Target, enoyl-CoA hydratase from Oikopleura dioica: MNTTTYGAGEVDQALQKISGDEDLTVAAITGTGKYFTSGNDMGDGMKRMMAQNTKTFAALVDTLIDFEKPLAALVNGPAIGIGVTILPHADFVWSSDDATFRTPFTQIGLVPEACSSYLLPQILGSSNANEILLFGTTFTAQELQKLGLVSRIFEKEGFLNASMEALASLSVLPPQSMGLGKSLIKSEKVREILHQNECEVLSTRYTSDEVIEAVMRFNSRK

Starting nanobody, numbered sequentially along the chain: QVQLQESGGGLVQAGSSLRLACAATGSTSGILGMGWYRQAPGKQRGMVAIINSDGSTNYADSVKGRFTISRDNAKNTVYLQMNSLKPEDTATYYCHAGHSLTLPGFVLLLVYWGQGTQVTVSS

Here is the predicted structure of the unmutated complex.
Amino acid sequence: MNTTTYGAGEVDQALQKISGDEDLTVAAITGTGKYFTSGNDMGDGMKRMMAQNTKTFAALVDTLIDFEKPLAALVNGPAIGIGVTILPHADFVWSSDDATFRTPFTQIGLVPEACSSYLLPQILGSSNANEILLFGTTFTAQELQKLGLVSRIFEKEGFLNASMEALASLSVLPPQSMGLGKSLIKSEKVREILHQNECEVLSTRYTSDEVIEAVMRFNSRK
Amino acid sequence: QVQLQESGGGLVQAGSSLRLACAATGSTSGILGMGWYRQAPGKQRGMVAIINSDGSTNYADSVKGRFTISRDNAKNTVYLQMNSLKPEDTATYYCHAGHSLTLPGFVLLLVYWGQGTQVTVSS
Repeated sequence: MNTTTYGAGEVDQALQKISGDEDLTVAAITGTGKYFTSGNDMGDGMKRMMAQNTKTFAALVDTLIDFEKPLAALVNGPAIGIGVTILPHADFVWSSDDATFRTPFTQIGLVPEACSSYLLPQILGSSNANEILLFGTTFTAQELQKLGLVSRIFEKEGFLNASMEALASLSVLPPQSMGLGKSLIKSEKVREILHQNECEVLSTRYTSDEVIEAVMRFNSRK
Repeated sequence: QVQLQESGGGLVQAGSSLRLACAATGSTSGILGMGWYRQAPGKQRGMVAIINSDGSTNYADSVKGRFTISRDNAKNTVYLQMNSLKPEDTATYYCHAGHSLTLPGFVLLLVYWGQGTQVTVSS
């Protein structure tokens, strides 16, 4: 079954809808169950990601770039692919202490996405960014806290309750100042990277034989 | 979208009672819990009482035994019965709601606050 555009369109539509909600003070992105961005199997998550068309995904990233309300990422477990590359678009990232972070783009014949080719080198430095983006090295929450992608770590036990309580204490901030401040921090270069660099390259990859063969090899090694 | 509207605040004498209400309207499916926080002048906003979707409650130590939170699920309204009020209970009381939207691959958690209602307890 072909699952093109699955997930990204729904998340984009929801973010756009809540962006106009005058009573919303803070939003956060988290995962379900054990994983932040995947179900029980990374191979299934990669198949769904690979079925997405580039245009729908770029719209989601544009929405994240333009999102004016406070946005946190609450990484409750393993983050893979888009679950890592969307993190720099959140205002801050909090993680459970057992979370892991991995972007196996090369292993599945793809290239970096969500402006990660621009943003992760700035956050992690070239050596660490190349390890995660090009070589698929798995990083821990503690390592990413040292590098500045993760700002707080919580115990896995009770992660959602503790992080939501902390988030509520931060949510009473002037909304116009928040939106204008985020606009000053966010660079127009990010949108240019998305549309002119990454999306053009990615659009040639989703249907390539290299991608199909890499996915088959990846699923066989499990 | 969720909108929260508080009511029931006012000026009362110490030892009196008040009942606050907070009605949630809009897209109310997915509300996890509702509750009350308060902020006195010069102080940080602090939790007063929370009622979760399963009916369990949690109270700040300073109000245990005096305040009771309850919820009418049919109306998506939470109530705070405040008995034996003291001058130190003087604050702006804010309704709070957590809301979850489950999406393919993600959950969005949304934090909503009401505009606040003033409670003033004179000695």

All structures and effects on binding described here came from computation, not from experiment.

## Round 1: V107→T

The predicted effect of V107→T, in the binder's CDR3, was positive. Valine had rested against target T30 and T32, with a main-chain hydrogen bond to T30. Threonine kept the T30 contacts and hydrogen-bonded to T32, so a hydroxyl on a similarly shaped side chain probably suited this polar spot. The variant became the incumbent.

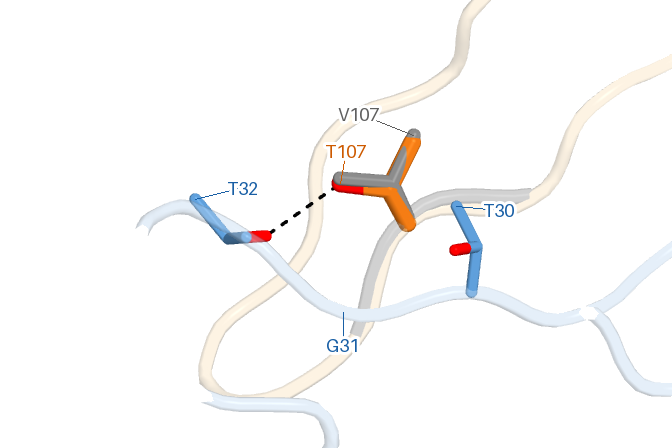
Binder V107→T beside target T30, G31 and T32, with the old side chain gray, the new one orange and target residues blue. Each close-up shows one of several predicted models, with close polar atoms joined by dashes; the text counts only contacts that most of the models share.

## Round 2: N52→Y

N52→Y, in CDR2, was expected to leave affinity about the same. Asparagine had only grazed target N161, whereas tyrosine lay against N161 and E165 and hydrogen-bonded to the latter. These added contacts brought no evident benefit, and the incumbent stayed.

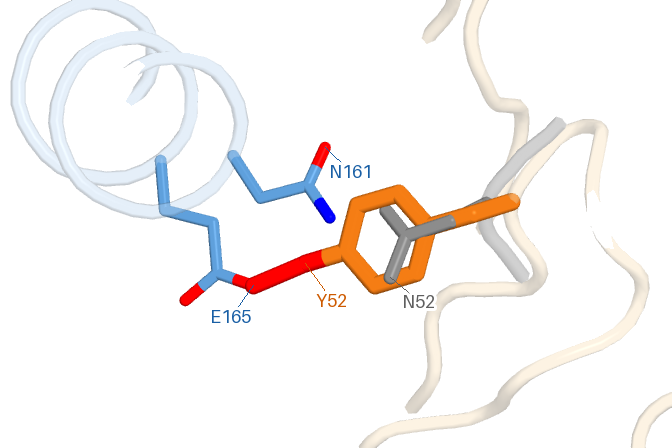
Binder N52→Y with target N161 and E165.

## Round 3: L109→I

L109→I, in CDR3, was predicted to be neutral and was not kept. Both isomers touched target T30 and M164 and made a main-chain hydrogen bond with A28, suggesting that the site tolerated either branching pattern.

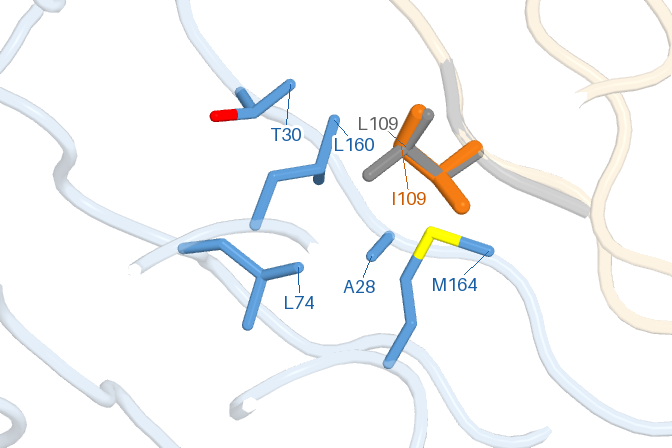
Binder L109→I among target A28, T30, L74, L160 and M164.

## Round 4: L110→N

The CDR3 replacement L110→N was expected to reduce affinity. Leucine had contacted target I18, L24 and A27, while asparagine retained only L24. An amide is costly to strip of water, and this nonpolar patch probably offered little in return. The incumbent was unchanged.

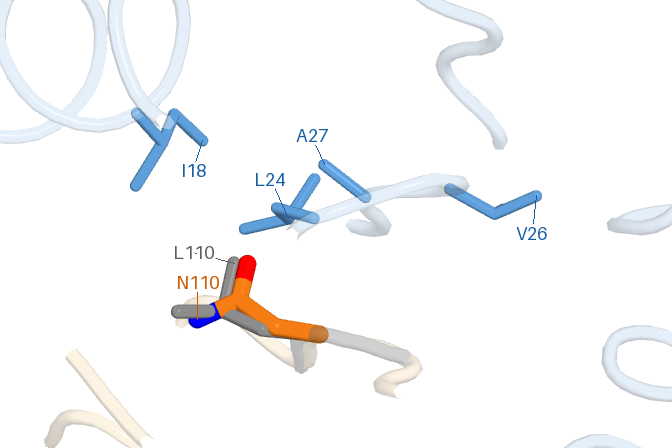
Binder L110→N facing target I18, L24, V26 and A27.

## Round 5: L103→S/L110→I/V111→L

With L103→S/L110→I/V111→L in CDR3, the nanobody was expected to be a weaker binder. Serine gave up leucine's packing against target helix residues E10 and V11, and binder I110 lost target A27. Binder L111 reached target A168 but lost one hydrogen bond to T25. Any of these changes could have contributed, and none was kept.

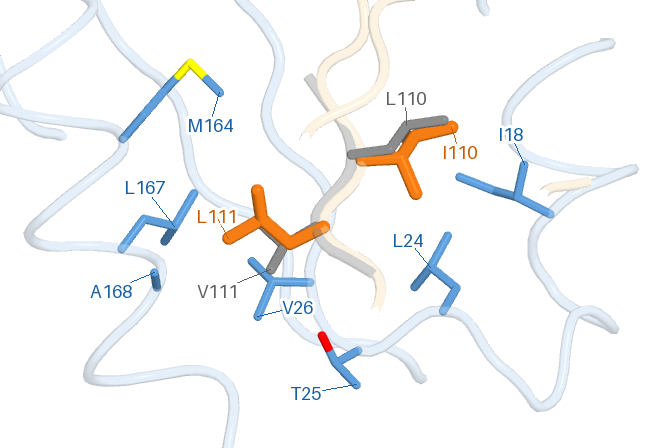
Binder V111→L and L110→I near target I18, L24, T25, V26, L167 and A168.

## Round 6: F106→A

F106→A, in CDR3, made no appreciable difference to predicted affinity. The ring had nestled among target V11, I29, F36, T37 and I86. Alanine instead touched target Y6 and hydrogen-bonded through its backbone to T32. The contacts did not explain why losing so much packing was tolerated. The incumbent kept phenylalanine.

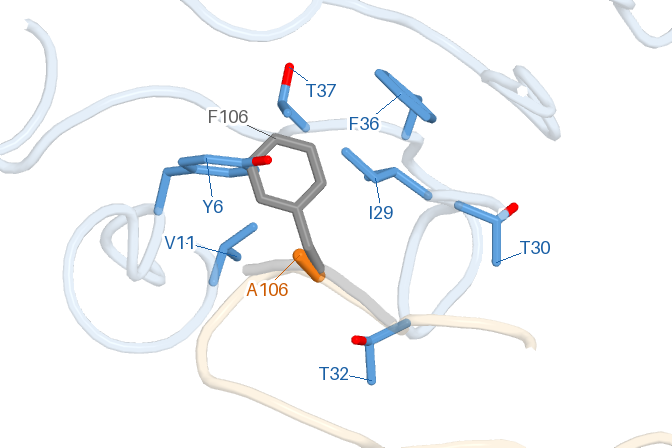
Binder F106→A with target Y6, V11, I29, T32, F36 and T37.

## Round 7: L108→R

For L108→R, in CDR3, the predicted effect was strongly negative. Leucine had lain against target A14, L15 and I29, a nonpolar surface formed by a helix and a strand. Arginine could not be placed reliably, so its contacts were unknown, but burying a long, charged side chain there was plausibly costly. Leucine stayed.

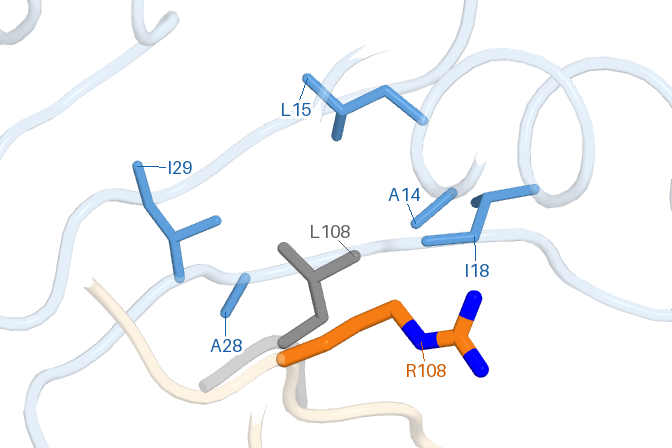
Binder L108→R with target A14, L15, I18, A28 and I29.

## Round 8: N52→Y/L101→I/T102→V

N52→Y/L101→I/T102→V was expected to enhance affinity, and all three entered the incumbent. Binder Y52 again met target N161 and hydrogen-bonded to E165. In CDR3, position 101 traded a glancing contact with target A14 for one with I18, and position 102 still only brushed target T32. Framework Y37 also gained contact with target A168. Because tyrosine alone had been neutral, the gain presumably involved the CDR3 replacements, with or without its help.

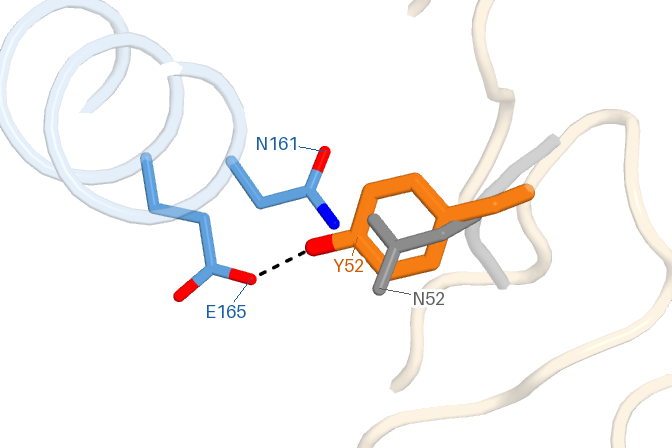
Binder N52→Y beside target N161 and E165.

## Round 9: F106→E/T107→H/L109→I

F106→E/T107→H/L109→I had a negative predicted effect and was discarded. Glutamate lost most of the ring's contacts, though it touched target Y6 and V11 and bonded to the backbone of G7. Histidine lost threonine's hydrogen bond to target T32, while isoleucine preserved leucine's contacts. Given round 3, the charge at 106 or the lost bond at 107 seemed the likelier cause.

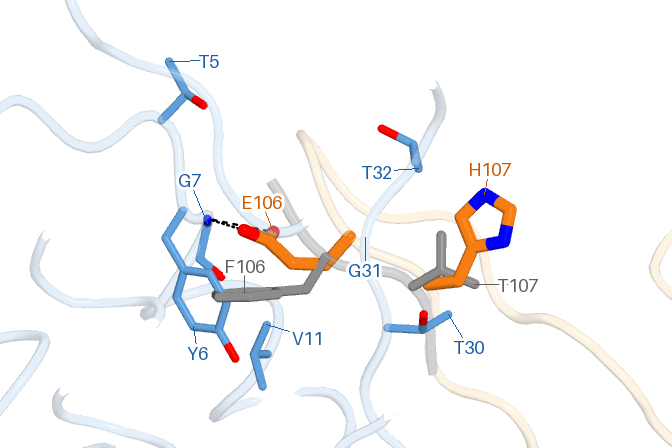
Binder F106→E and T107→H near target Y6, G7, V11, T30 and T32.

## Round 10: Y52→F/G105→Y/V111→A

A weaker binder was expected from Y52→F/G105→Y/V111→A, so the incumbent stood. Without its hydroxyl, binder residue 52 no longer bonded to target E165. Alanine kept the backbone bonds at 111 but lost valine's packing with target V26 and L167. The bulky tyrosine at CDR3 position 105 reached target G7, A8 and I82, while binder F106 and L108 shed contacts. These effects could not be separated.

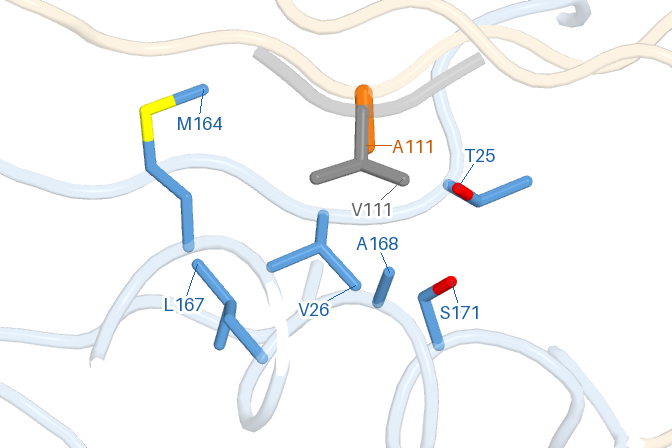
Binder V111→A among target T25, V26, M164, L167 and A168.

## Round 11: S56→K

Predicted affinity was essentially unchanged by S56→K, in CDR2. Neither residue made a lasting contact with the target, which probably explained the indifference to charge. Serine was retained.

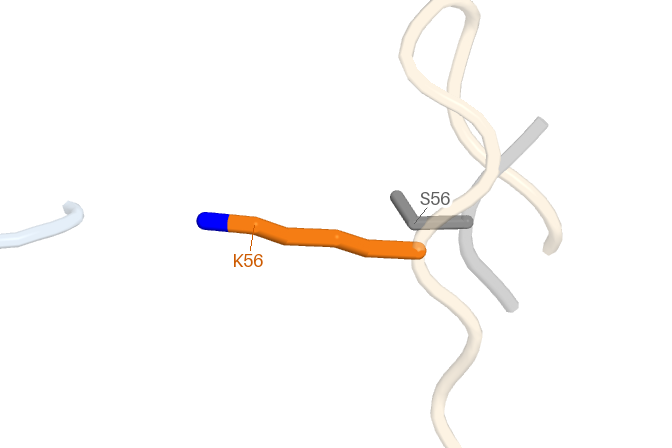
Binder S56→K, with no target residue near enough to be drawn.

## Round 12: F106→Y/T107→R/L108→M

F106→Y/T107→R/L108→M was expected to reduce affinity and was not adopted. Tyrosine gained target G7 but lost F36, I86 and a backbone bond to T32. Arginine gave up threonine's hydrogen bond to target T32, and methionine lost target A14. This stretch of CDR3 seemed to fit less closely, though no single replacement could be blamed.

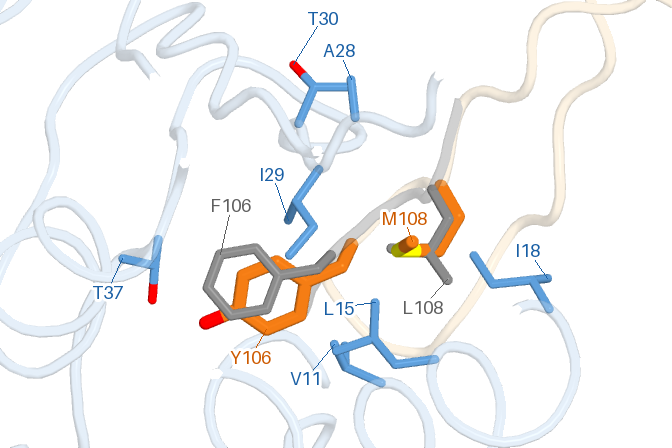
Binder F106→Y and L108→M with target V11, L15, I29 and T37.

## Round 13: G33→S/H99→Y/L110→G

The G33→S/H99→Y/L110→G variant was expected to be a stronger binder and became the incumbent. Positions 33 in CDR1 and 99 in CDR3 had no persistent target contact before or after. Glycine surrendered leucine's packing with target I18, L24 and A27, but binder I101 and L108 now lay against I18, and binder L109 against target A28. Removing a side chain may have let its neighbors settle without burying a polar group, as asparagine probably had in round 4. Glycine was never tried alone, however, so the credit remained uncertain.

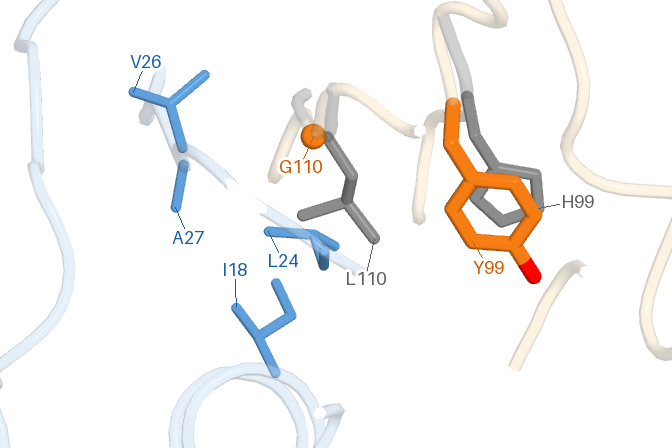
Binder L110→G and H99→Y, shown with target I18, L24, V26 and A27.

## Round 14: Y112→W

At the end of CDR3, Y112→W had a negative predicted effect. Tryptophan preserved tyrosine's hydrogen bond to target D21 and its packing with loop residues D21, D23 and L24, so the local contacts offered no explanation. Binder I101 and L108 both lost target I18, hinting that the larger ring disturbed the rest of CDR3. Tyrosine stayed.

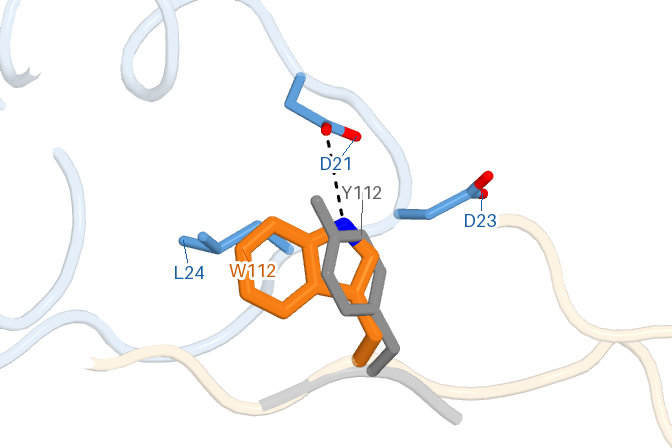
Binder Y112→W against target D21, D23 and L24.

## Round 15: L108→I

L108→I was expected neither to enhance nor to reduce affinity, and the incumbent remained. Isoleucine held on to target L15 and I29 but lost A14 and I18. Set beside arginine in round 7, this suggested that nonpolar character mattered more than exact shape.

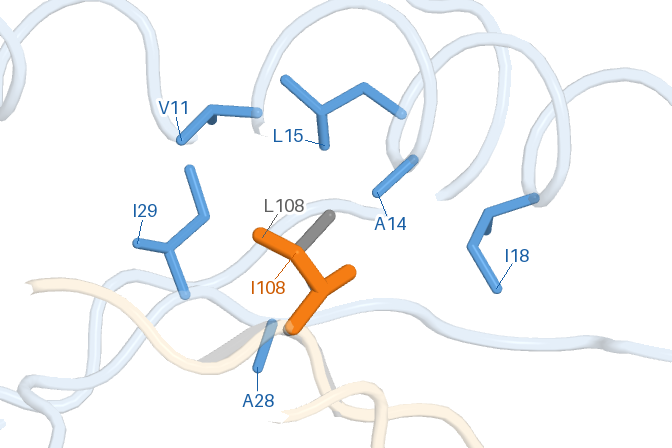
Binder L108→I among target A14, L15, I18 and I29.

## Round 16: G105→T/F106→K/Y112→N

The predicted effect of G105→T/F106→K/Y112→N was negative, and it was not carried forward. Threonine kept glycine's main-chain bond with target T32. Lysine lost target I86 but formed hydrogen bonds to T37 and the backbone of F36. Asparagine touched only target D23, losing D21 and L24, and binder I101 and L108 again left target I18. Either a charge in mostly nonpolar surroundings or the missing ring at 112 may have contributed.

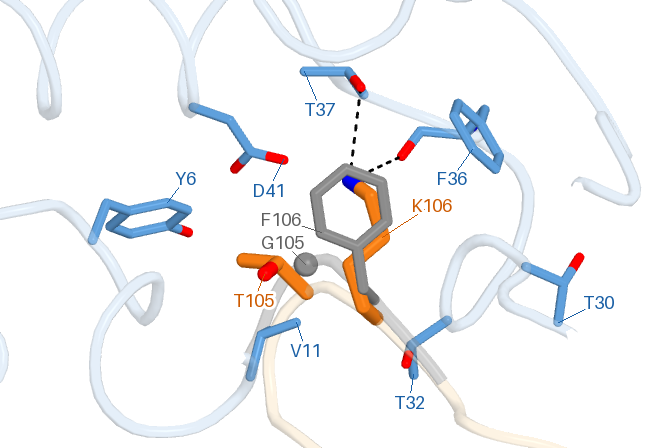
Binder F106→K and G105→T near target V11, T32, F36 and T37.

## The resulting design

The best design was the incumbent from round 13, which was expected to be a far stronger binder than the starting nanobody. It carried G33→S/N52→Y/H99→Y/L101→I/T102→V/V107→T/L110→G.

Final sequence: QVQLQESGGGLVQAGSSLRLACAATGSTSGILSMGWYRQAPGKQRGMVAIIYSDGSTNYADSVKGRFTISRDNAKNTVYLQMNSLKPEDTATYYCHAGYSIVLPGFTLLGVYWGQGTQVTVSS

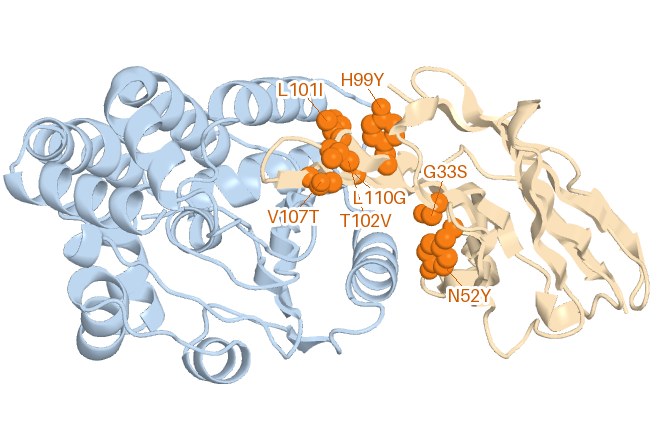
The whole final complex, with the target pale blue, the binder pale orange and side chains that differ from the start as orange spheres.

## What the predictions favored

CDR3 carried the modelled interface by running alongside a target strand, with the backbones of binder residues 107, 109 and 111 bonded to target T30, A28 and T25/V26, respectively. Along this segment, the predictions favored a small hydroxyl-bearing side chain at 107, the only gain traced to a single replacement, and accepted leucine or isoleucine at 108 and 109. They preferred tyrosine to tryptophan at 112, beside the target's acidic loop.

Nonpolar L103 and V111 and glycine at 105 and 110 were supported only by combined replacements, as was the group of Y52, I101 and V102. Binder F106 could shrink to alanine despite its extensive packing, although combinations placing glutamate, lysine or tyrosine there all fared worse. The predictions most clearly favored keeping polar groups off the target's nonpolar patches, which meant avoiding asparagine at 110 and, above all, arginine at 108.